The target is a DUF3040 domain-containing protein.

Target sequence: MEVSRVSGTDDDPRAAELRRAVARLRRDLAAHPAELPDRAIADDELAALDAMVRTGAPELHRLRRSLLLIAGALGSVSALGPALTGVRVAIDLFGSVPQGRGRE

Starting antibody Fv, numbered sequentially along each chain: VH: QVQLVQSGAEVKKPGASVKVSCKAFGYTFTNYAIHWVRQAPGQGLEWVGWIDPYDGETNYAQKFQGRVTMTRDTSISTAYMELSRLRSDDTAVYYCARTLEGYRLFAIWGQGTMVTVSS VL: DIQMTQSPSSVSASVGDRVTIACRASESVKNVLNWYQQRPGKAPQLLIYAASKLQSGVPSRFSGSGSGTDFTLTINSLQPEDFATYYCQQVLKYPLTFGGGTKLEIK

Computed backbone of the complex, before any changes:
């Protein structure tokens, strides 16, 4: 019977960092004491981000779309700003090599 | 102020184990991964692995798989690296380092722990 | 594994000089490359991340450039505190790997 660890793990440092950033934002959101009108939207989209990262090589445009929805839902909540920035920066690492004019 | 403070120097014989500690100050310990890096005397830097203090998830370089165990105690904000079946070529300074957001791995370093393995 | 090659392994220079240190990756690391400074007996310190972005508190005489496989660290107008060993590091793929280092010595 084969053992639980499969050789040749597909770990990607960019994916590891994005998972960590998403997990941090989900925790900060869950701990936030105030009622947030768009909490459910943010929760759903963060769960979708987490699922995308765990299941493969996510497409940049889908990551950026999720970021826009999350930022729209949470962007006015200053207590969540650092964690939201963490997600934004982590998603940027999946972009193409920097060029003078970047394509988004 | 953010800092990482490591345990003191160790002298070990071949075949023994060593456990190095790394205590975090000045930040929320569970928010950032802790990496371990070693440097043999007069040599360059070598990545050993990381631990996520939130859930204890680890990732080890293949070279150390089966000999290294990384753990943490969140109640005292401390990460640990244990290396077993020591050999003379494990003699090195062992550093812990914390990540920052934005893929700036190793922005904050501990002072290092010298581990000497000699017969 | 991605191998990181630094050159030169050592360089002798005077205060006020401009020094350039090269780092080459065995395959593309895009811009996911860091530079560290290590003074004798001290832990390394992050200087530059994402190939060209200065870490907070790092003097503007340090700069980084490059992408893909070829990277450089430049130090303009060397100061006495800049005599140290410098390492590049790729953080795109596991295992995370460092260059062999460049020792910068006073002439």
């Amino acid at each position: 019977m084969e053992v639980s660890r499969v050789s040749g793990t597909d770990d990607d440092p960019r994916a590891a960092e994005l998972r960590r950033a998403v997990a941090r934002l989900r925790r900060d959101l869950a701990a936030h004491p105030a009622e947030l009108p768009d909490r459910a939207i943010a929760d759903d989209e963060l769960a979708a981000l987490d699922a995308m990262v765990r299941t493969g090589a996510p497409e940049l445009h889908r990551l950026r779309r999720s970021l826009l929805l999350i930022a729209g839902a949470l962007g006015s909540v200053s207590a969540l700003g650092p964690a939201l920035t963490g997600v934004r920066v982590a998603i940027d690492l999946f972009g193409s090599v920097p060029q003078g004019r970047g394509r988004e | 102020q953010v800092q990482l403070v490591q345990s003191g120097a160790e002298v070990k014989k071949p075949g023994a184990s060593v456990k190095v500690s790394c205590k975090a100050f000045g930040y929320t310990f569970t928010n950032y991964a802790i990496h371990w890096v070693r440097q043999a005397p007069g040599q360059g830097l070598e990545w050993v692995g990381w631990i996520d203090p939130y859930d204890g998830e680890t990732n080890y370089a293949q070279k150390f798989q089966g000999r290294v165990t990384m753990t943490r105690d969140t109640s005292i904000s401390t990460a640990y690296m244990e290396l077993s079946r020591l050999r003379s070529d494990d003699t090195a300074v062992y550093y812990c380092a914390r990540t920052l957001e934005g893929y700036r791995l190793f922005a904050i370093w501990g002072q290092g722990t010298m581990v000497t393995v000699s017969s | 594994d991605i191998q990181m090659t630094q050159s030169p392994s050592s360089v002798s220079a005077s205060v006020g000089d401009r020094v350039t240190i090269a780092c080459r990756a065995s395959e593309s690391v895009k811009n996911v490359l860091n530079w560290y400074q290590q003074r004798p007996g001290k832990a390394p310190q992050l200087l530059i991340y994402a190939a060209s972005k200065l870490q907070s508190g790092v003097p503007s005489r340090f700069s980084g450039s490059g992408s893909g496989t070829d990277f450089t660290l430049t130090i303009n107008s060397l100061q006495p505190e800049d005599f140290a060993t410098y390492y590049c590091q790729q953080v795109l793929k596991y295992p995370l790997t460092f260059g062999g280092g460049t020792k910068l010595e006073i002439k």

All structures and binding effects described here are computed predictions, not measurements.

What happens when heavy Tyr103Trp enlarges an aromatic ring in CDR-H3? The candidate scores above the starting design. Tyrosine rests against target Leu93, while tryptophan keeps that contact and also reaches target Arg14 as the pose shifts. The broader ring probably helps by covering more of the target's helical surface. This candidate becomes the current lead.

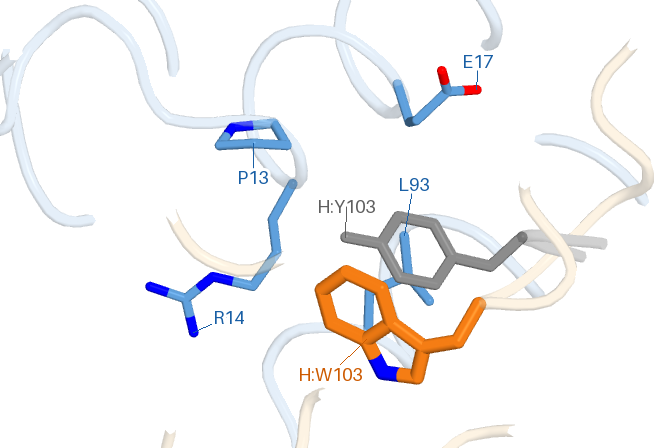
Heavy Tyr103Trp is shown with the old side chain in gray, the new one in orange, and target Pro13, Arg14, Glu17 and Leu93 in blue. The close-ups each come from a single predicted structure, whose polar contacts are dashed; only those that persist from model to model count as bonds in the text.

How does heavy Asp52Tyr fare in CDR-H2? It scores far below the current lead. The aspartate forms a salt bridge with target Arg20, which a bulky, neutral tyrosine cannot reproduce. Losing that charge pair is a likely cause, though the candidate yields no reliable pose to inspect. Heavy Asp52 stays.

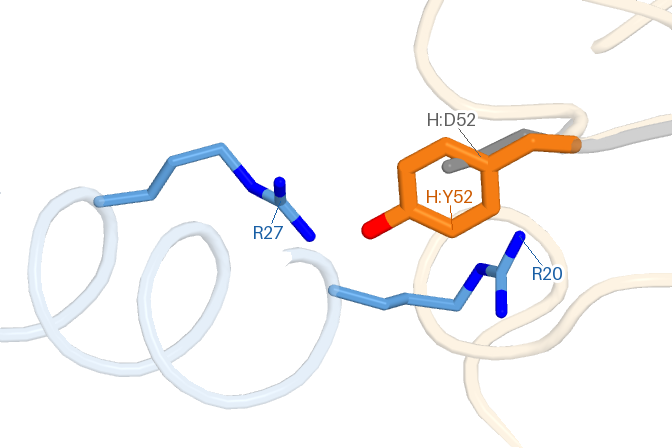
Heavy Asp52Tyr is overlaid on the earlier design's pose, beside target Arg20 and Arg27.

What does light Ala50Trp do in CDR-L2? The score falls far below the current lead's. Alanine only grazes target Val97, and with tryptophan the antibody can no longer be placed with confidence. There may be too little room for so large a ring, and alanine is kept.

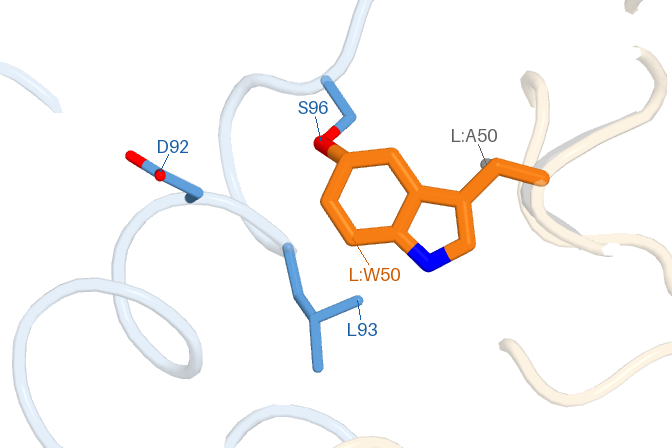
Light Ala50Trp appears with target Asp92, Leu93 and Ser96.

What about heavy Ala33Arg in CDR-H1? This candidate also scores far below the current lead and is dropped. The small alanine sits against target Arg20. No dependable pose emerges for the mutant, but a long, positive side chain would plausibly both crowd and repel that target arginine.

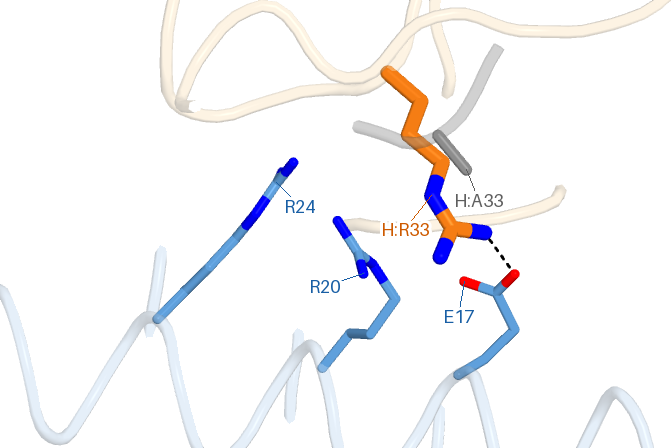
Heavy Ala33Arg is drawn near target Glu17, Arg20 and Arg24.

Where does heavy Thr30Ile + heavy Arg104Ile land? It scores far above the current lead and takes its place. Heavy position 30 only brushes target Arg27, before and after. In CDR-H3, heavy Arg104 has no stable partner, whereas isoleucine settles against target Pro13, Arg14 and Glu17.

The pose shifts too. Heavy Asn59 gains a hydrogen bond to the backbone of target Asp10, and heavy Glu101 forms a salt bridge with target Arg24 while trading contact with target Val89 for Pro82. Replacing a positive charge near target Arg14 with a compact hydrophobic group is an appealing explanation, but the mutations arrive together, so neither can claim the gain alone.

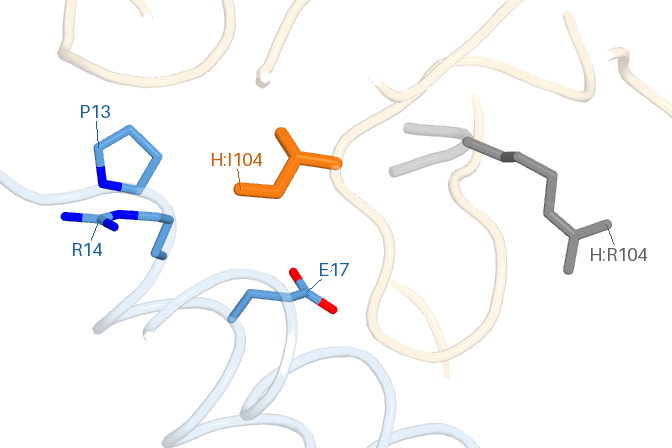
Heavy Arg104Ile is shown with target Pro13, Arg14 and Glu17, with the old binder overlaid on the new pose.

How does the interface respond to heavy Asn31Tyr? The candidate scores far below the current lead. Like asparagine, tyrosine lies against target Arg24, and it adds packing and a hydrogen bond with target Asp28. Elsewhere, however, heavy Glu101 loses target Pro82 and heavy Ile104 loses target Arg14. The local gain seems to come at the expense of the CDR-H3 fit, and asparagine stays.

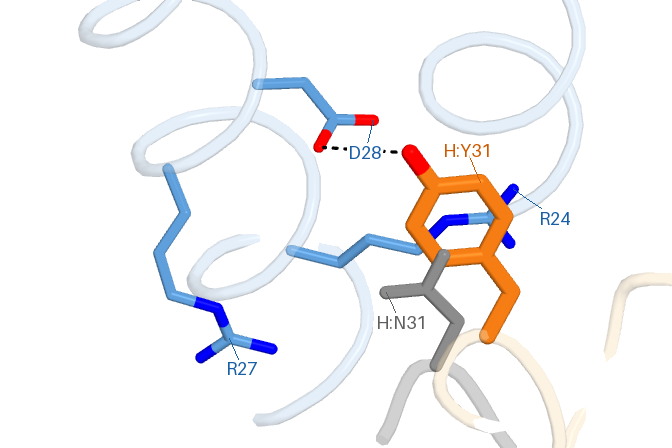
Heavy Asn31Tyr appears beside target Arg24, Arg27 and Asp28.

What is the effect of heavy Thr58Ile in CDR-H2? It scores about level with the current lead. Threonine has no lasting target contact in this comparison, while isoleucine makes a backbone-to-backbone hydrogen bond with target Ser7, which also meets heavy Trp50. Such a bond needs no particular side chain, and contacts with a possibly mobile loop may be worth little. The mutation is not carried forward.

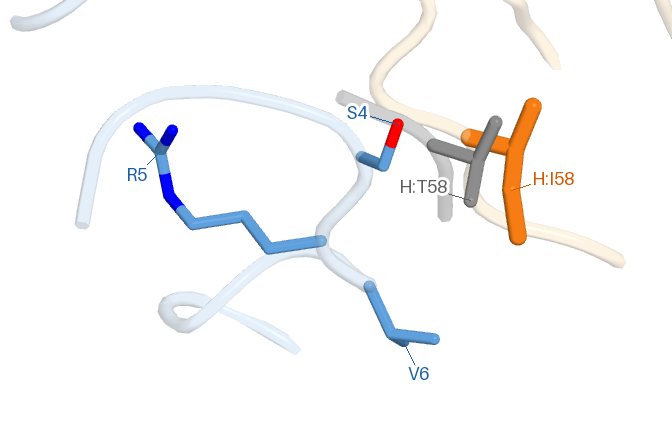
Heavy Thr58Ile is drawn with target Ser4, Arg5 and Val6.

What comes of light Tyr94Arg in CDR-L3? It scores far below the current lead. Tyrosine lies against target Asp11 and Pro13, and the arginine candidate has no trustworthy pose. A positive charge might look suited to this acidic target loop, but it apparently cannot replace the fit of the tyrosine.

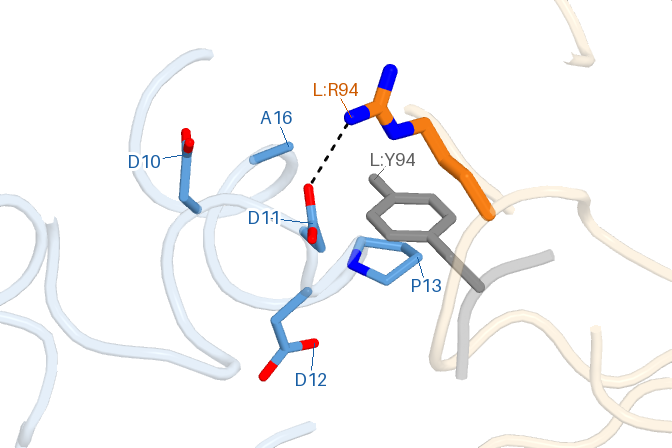
Light Tyr94Arg is shown with target Asp10, Asp11, Asp12, Pro13 and Ala16.

And a small hydrophobic residue at the same spot, light Tyr94Val? Again the score is far below the current lead's, and the binding mode is uncertain. Valine is probably too short to cover target Asp11 and Pro13 as tyrosine does, so hydrophobicity alone seems insufficient.

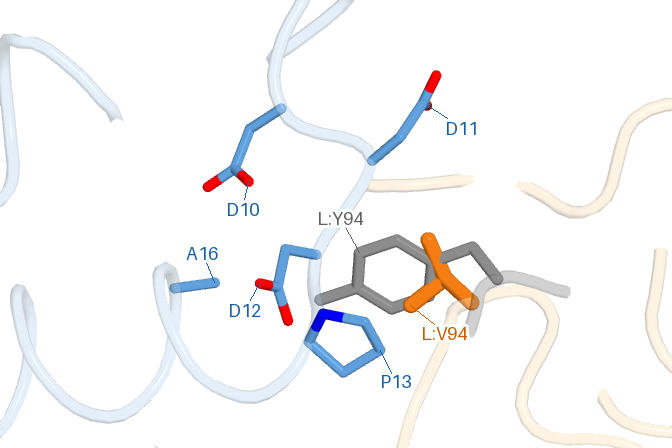
Light Tyr94Val is overlaid on the earlier design's pose, near target Asp10, Asp11, Asp12, Pro13 and Ala16.

How does a larger aromatic, light Tyr94Trp, compare? It too scores far below the current lead. Tryptophan keeps the contacts with target Asp11 and Pro13 and adds a hydrogen bond to the backbone of target Asp10. Meanwhile, heavy Asn59 loses its own bond to that backbone, and heavy Glu101 loses target Pro82. The bigger ring may fit only by unsettling other parts of the interface.

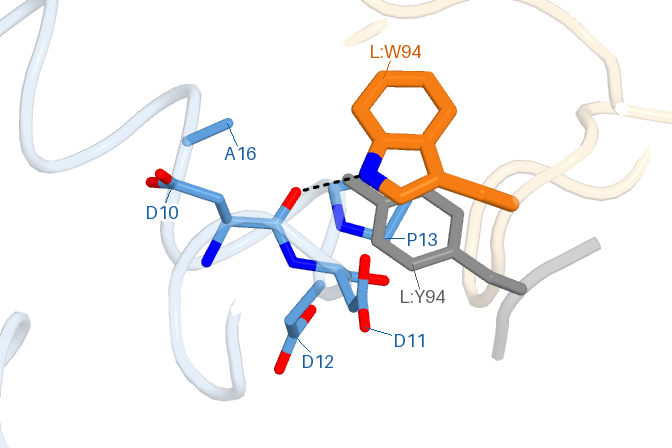
Light Tyr94Trp appears alongside target Asp10, Asp11, Asp12, Pro13 and Ala16.

What do the paired mutations heavy Ile30Leu + light Tyr94Phe bring? Together they score far below the current lead. Leucine skims target Arg20 as well as Arg27, and phenylalanine retains tyrosine's contacts with target Asp11 and Pro13. These contacts do not explain the drop. The missing hydroxyl could matter, but so could the leucine. Heavy Ile30 and light Tyr94 both remain.

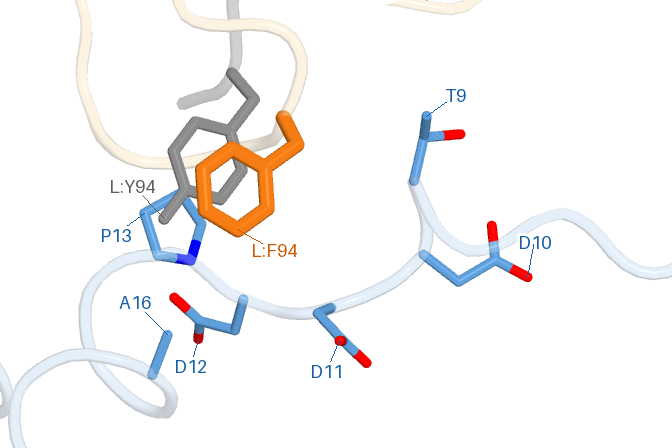
Light Tyr94Phe is drawn with target Thr9, Asp10, Asp11, Asp12, Pro13 and Ala16.

What happens when heavy Asn31Glu adds a negative charge to CDR-H1? The result scores far below the current lead. Glutamate keeps the contact with target Arg24 and forms a salt bridge to it, but also sits close to the negative target Asp28. Heavy Glu101 loses target Pro82, just as it does with tyrosine here. Repulsion may contribute, though both replacements are longer than asparagine, which suggests that size matters too. Asparagine is retained.

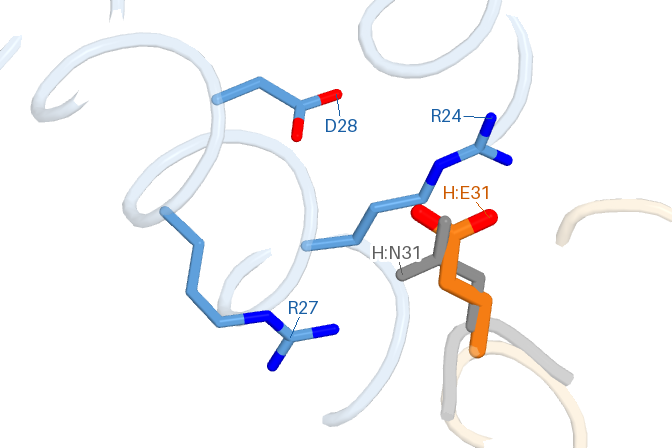
Heavy Asn31Glu is shown near target Arg24, Arg27 and Asp28.

How does heavy Gly56Met + heavy Gly102Val perform? The pair scores far below the current lead and is set aside. Neither glycine nor methionine at heavy position 56 engages the target steadily. Heavy Gly102 lightly touches target Glu17, Gly86, Val89, Ala90 and Leu93, whereas valine presses on Gly86. Heavy Asn59 loses its bond to target Asp10, heavy Glu101 loses target Pro82, and heavy Trp103 loses target Val89. Valine may wedge CDR-H3 away from the helix, although its effect is not isolated.

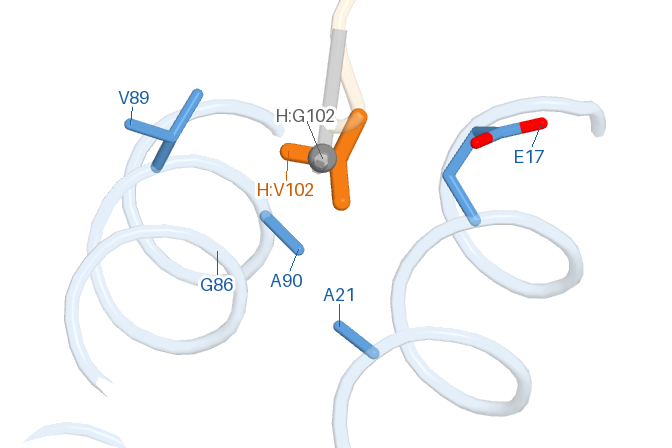
Heavy Gly102Val appears among target Glu17, Ala21, Gly86, Val89 and Ala90.

Where does heavy Gly56Leu + light Asn31Ser stand? It scores roughly the same as the current lead. Unlike glycine in this comparison, leucine contacts target Glu2 and Val3 and makes a backbone hydrogen bond with target Arg5, while heavy Arg72 gains a salt bridge to target Glu2. Light position 31 exchanges faint contacts with target Ser96 and Val97 for a firmer one with Pro98. These contacts near the target's ends may add little, or the mutations may offset each other. Neither is kept.

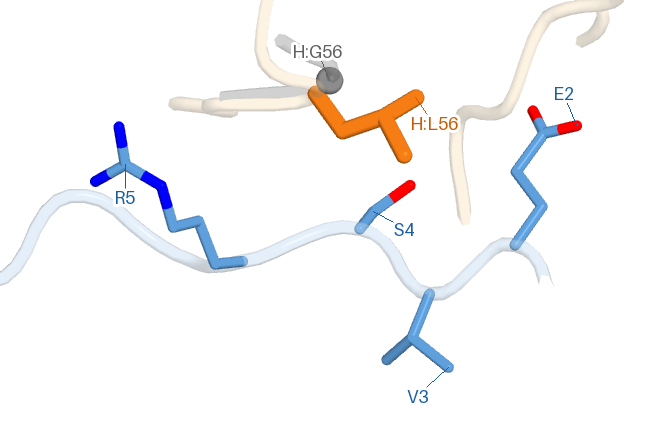
Heavy Gly56Leu is drawn beside target Glu2, Val3, Ser4 and Arg5.

What does light Val32Leu change in CDR-L1? The candidate scores above the current lead and replaces it. Valine makes no consistent target contact, but leucine, one carbon longer, reaches target Arg14. Arginine has a hydrocarbon stem beneath its charged tip, and the extra reach probably helps bury that surface.

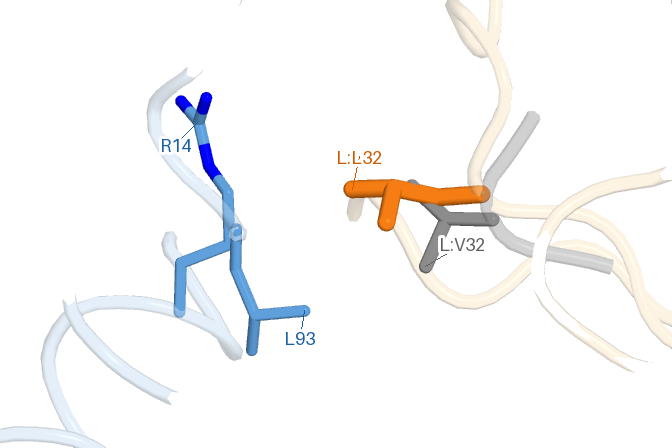
Light Val32Leu is shown with target Arg14 and Leu93.

How does a polar ring fare in CDR-H3, with heavy Ile104His? It scores below the current lead. Isoleucine touches target Pro13, Arg14, Glu17 and Leu93. Histidine keeps Pro13 and Glu17 and hydrogen-bonds to the latter, but gives up Arg14 and Leu93. Heavy Asn59 also gains a hydrogen bond to target Asp11. The new polar contacts apparently do not repay the lost packing, and isoleucine stays.

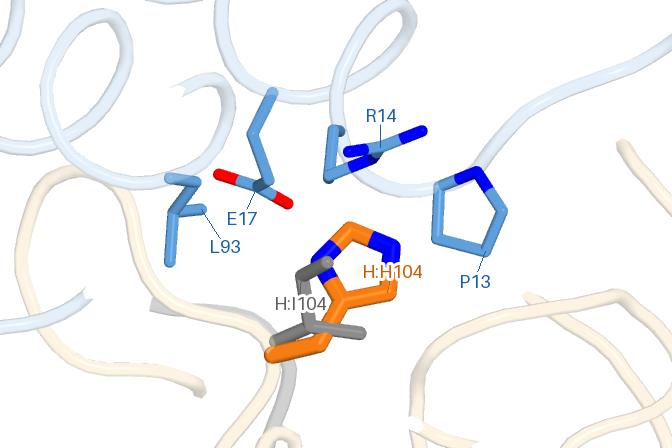
Heavy Ile104His appears with target Pro13, Arg14, Glu17 and Leu93.

The best design overall carries heavy Thr30Ile + heavy Tyr103Trp + heavy Arg104Ile + light Val32Leu. It scores far above the start, and its interface is predicted with confidence.

Final sequence: VH: QVQLVQSGAEVKKPGASVKVSCKAFGYTFINYAIHWVRQAPGQGLEWVGWIDPYDGETNYAQKFQGRVTMTRDTSISTAYMELSRLRSDDTAVYYCARTLEGWILFAIWGQGTMVTVSS VL: DIQMTQSPSSVSASVGDRVTIACRASESVKNLLNWYQQRPGKAPQLLIYAASKLQSGVPSRFSGSGSGTDFTLTINSLQPEDFATYYCQQVLKYPLTFGGGTKLEIK

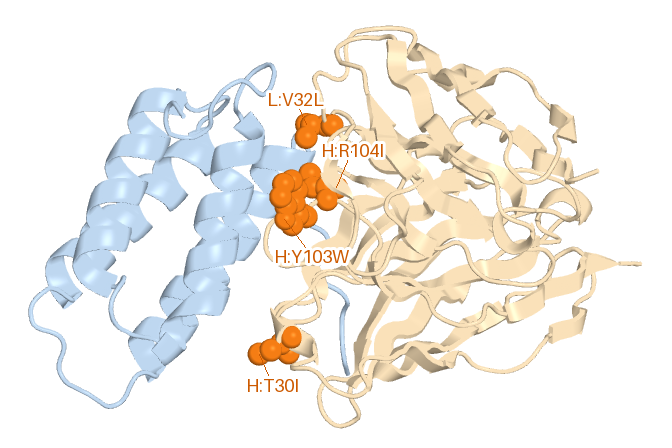
The whole final complex is shown with the target in pale blue, the binder in pale orange, and side chains that differ from the start as orange spheres.

For this target, the predictions favor hydrophobic coverage of the helical patch around Pro13, Arg14 and Leu93. Heavy Trp103 lays a broad ring against target Val89 and Leu93, and heavy Ile104 spans the patch with a branched aliphatic side chain. Light Leu32 and Leu92 contact target Arg14, while light Leu96 meets target Pro13. Light position 94, against target Asp11, Asp12 and Pro13, favors tyrosine: every candidate that replaces it scores far lower, although phenylalanine is tried only alongside another mutation.

Along the target's arginine-rich helix, the predictions favor well-placed acids with small neighbors. Heavy Asp52 pairs with target Arg20 and heavy Glu101 with target Arg24, while heavy Ala33 and Asn31 fit beside those arginines and heavy Tyr54 rests on target Arg27.

The changes to avoid are added bulk or charge at heavy positions 31 and 33, loss of the acid at heavy 52, a large ring at light 50, a polar residue at heavy 104 and, less certainly, a larger residue in place of heavy Gly102. Candidates with extra contacts to the target's N-terminal loop show no clear predicted gain, and a new hydrogen bond or salt bridge appears to be a poor trade when it costs packing on the helices.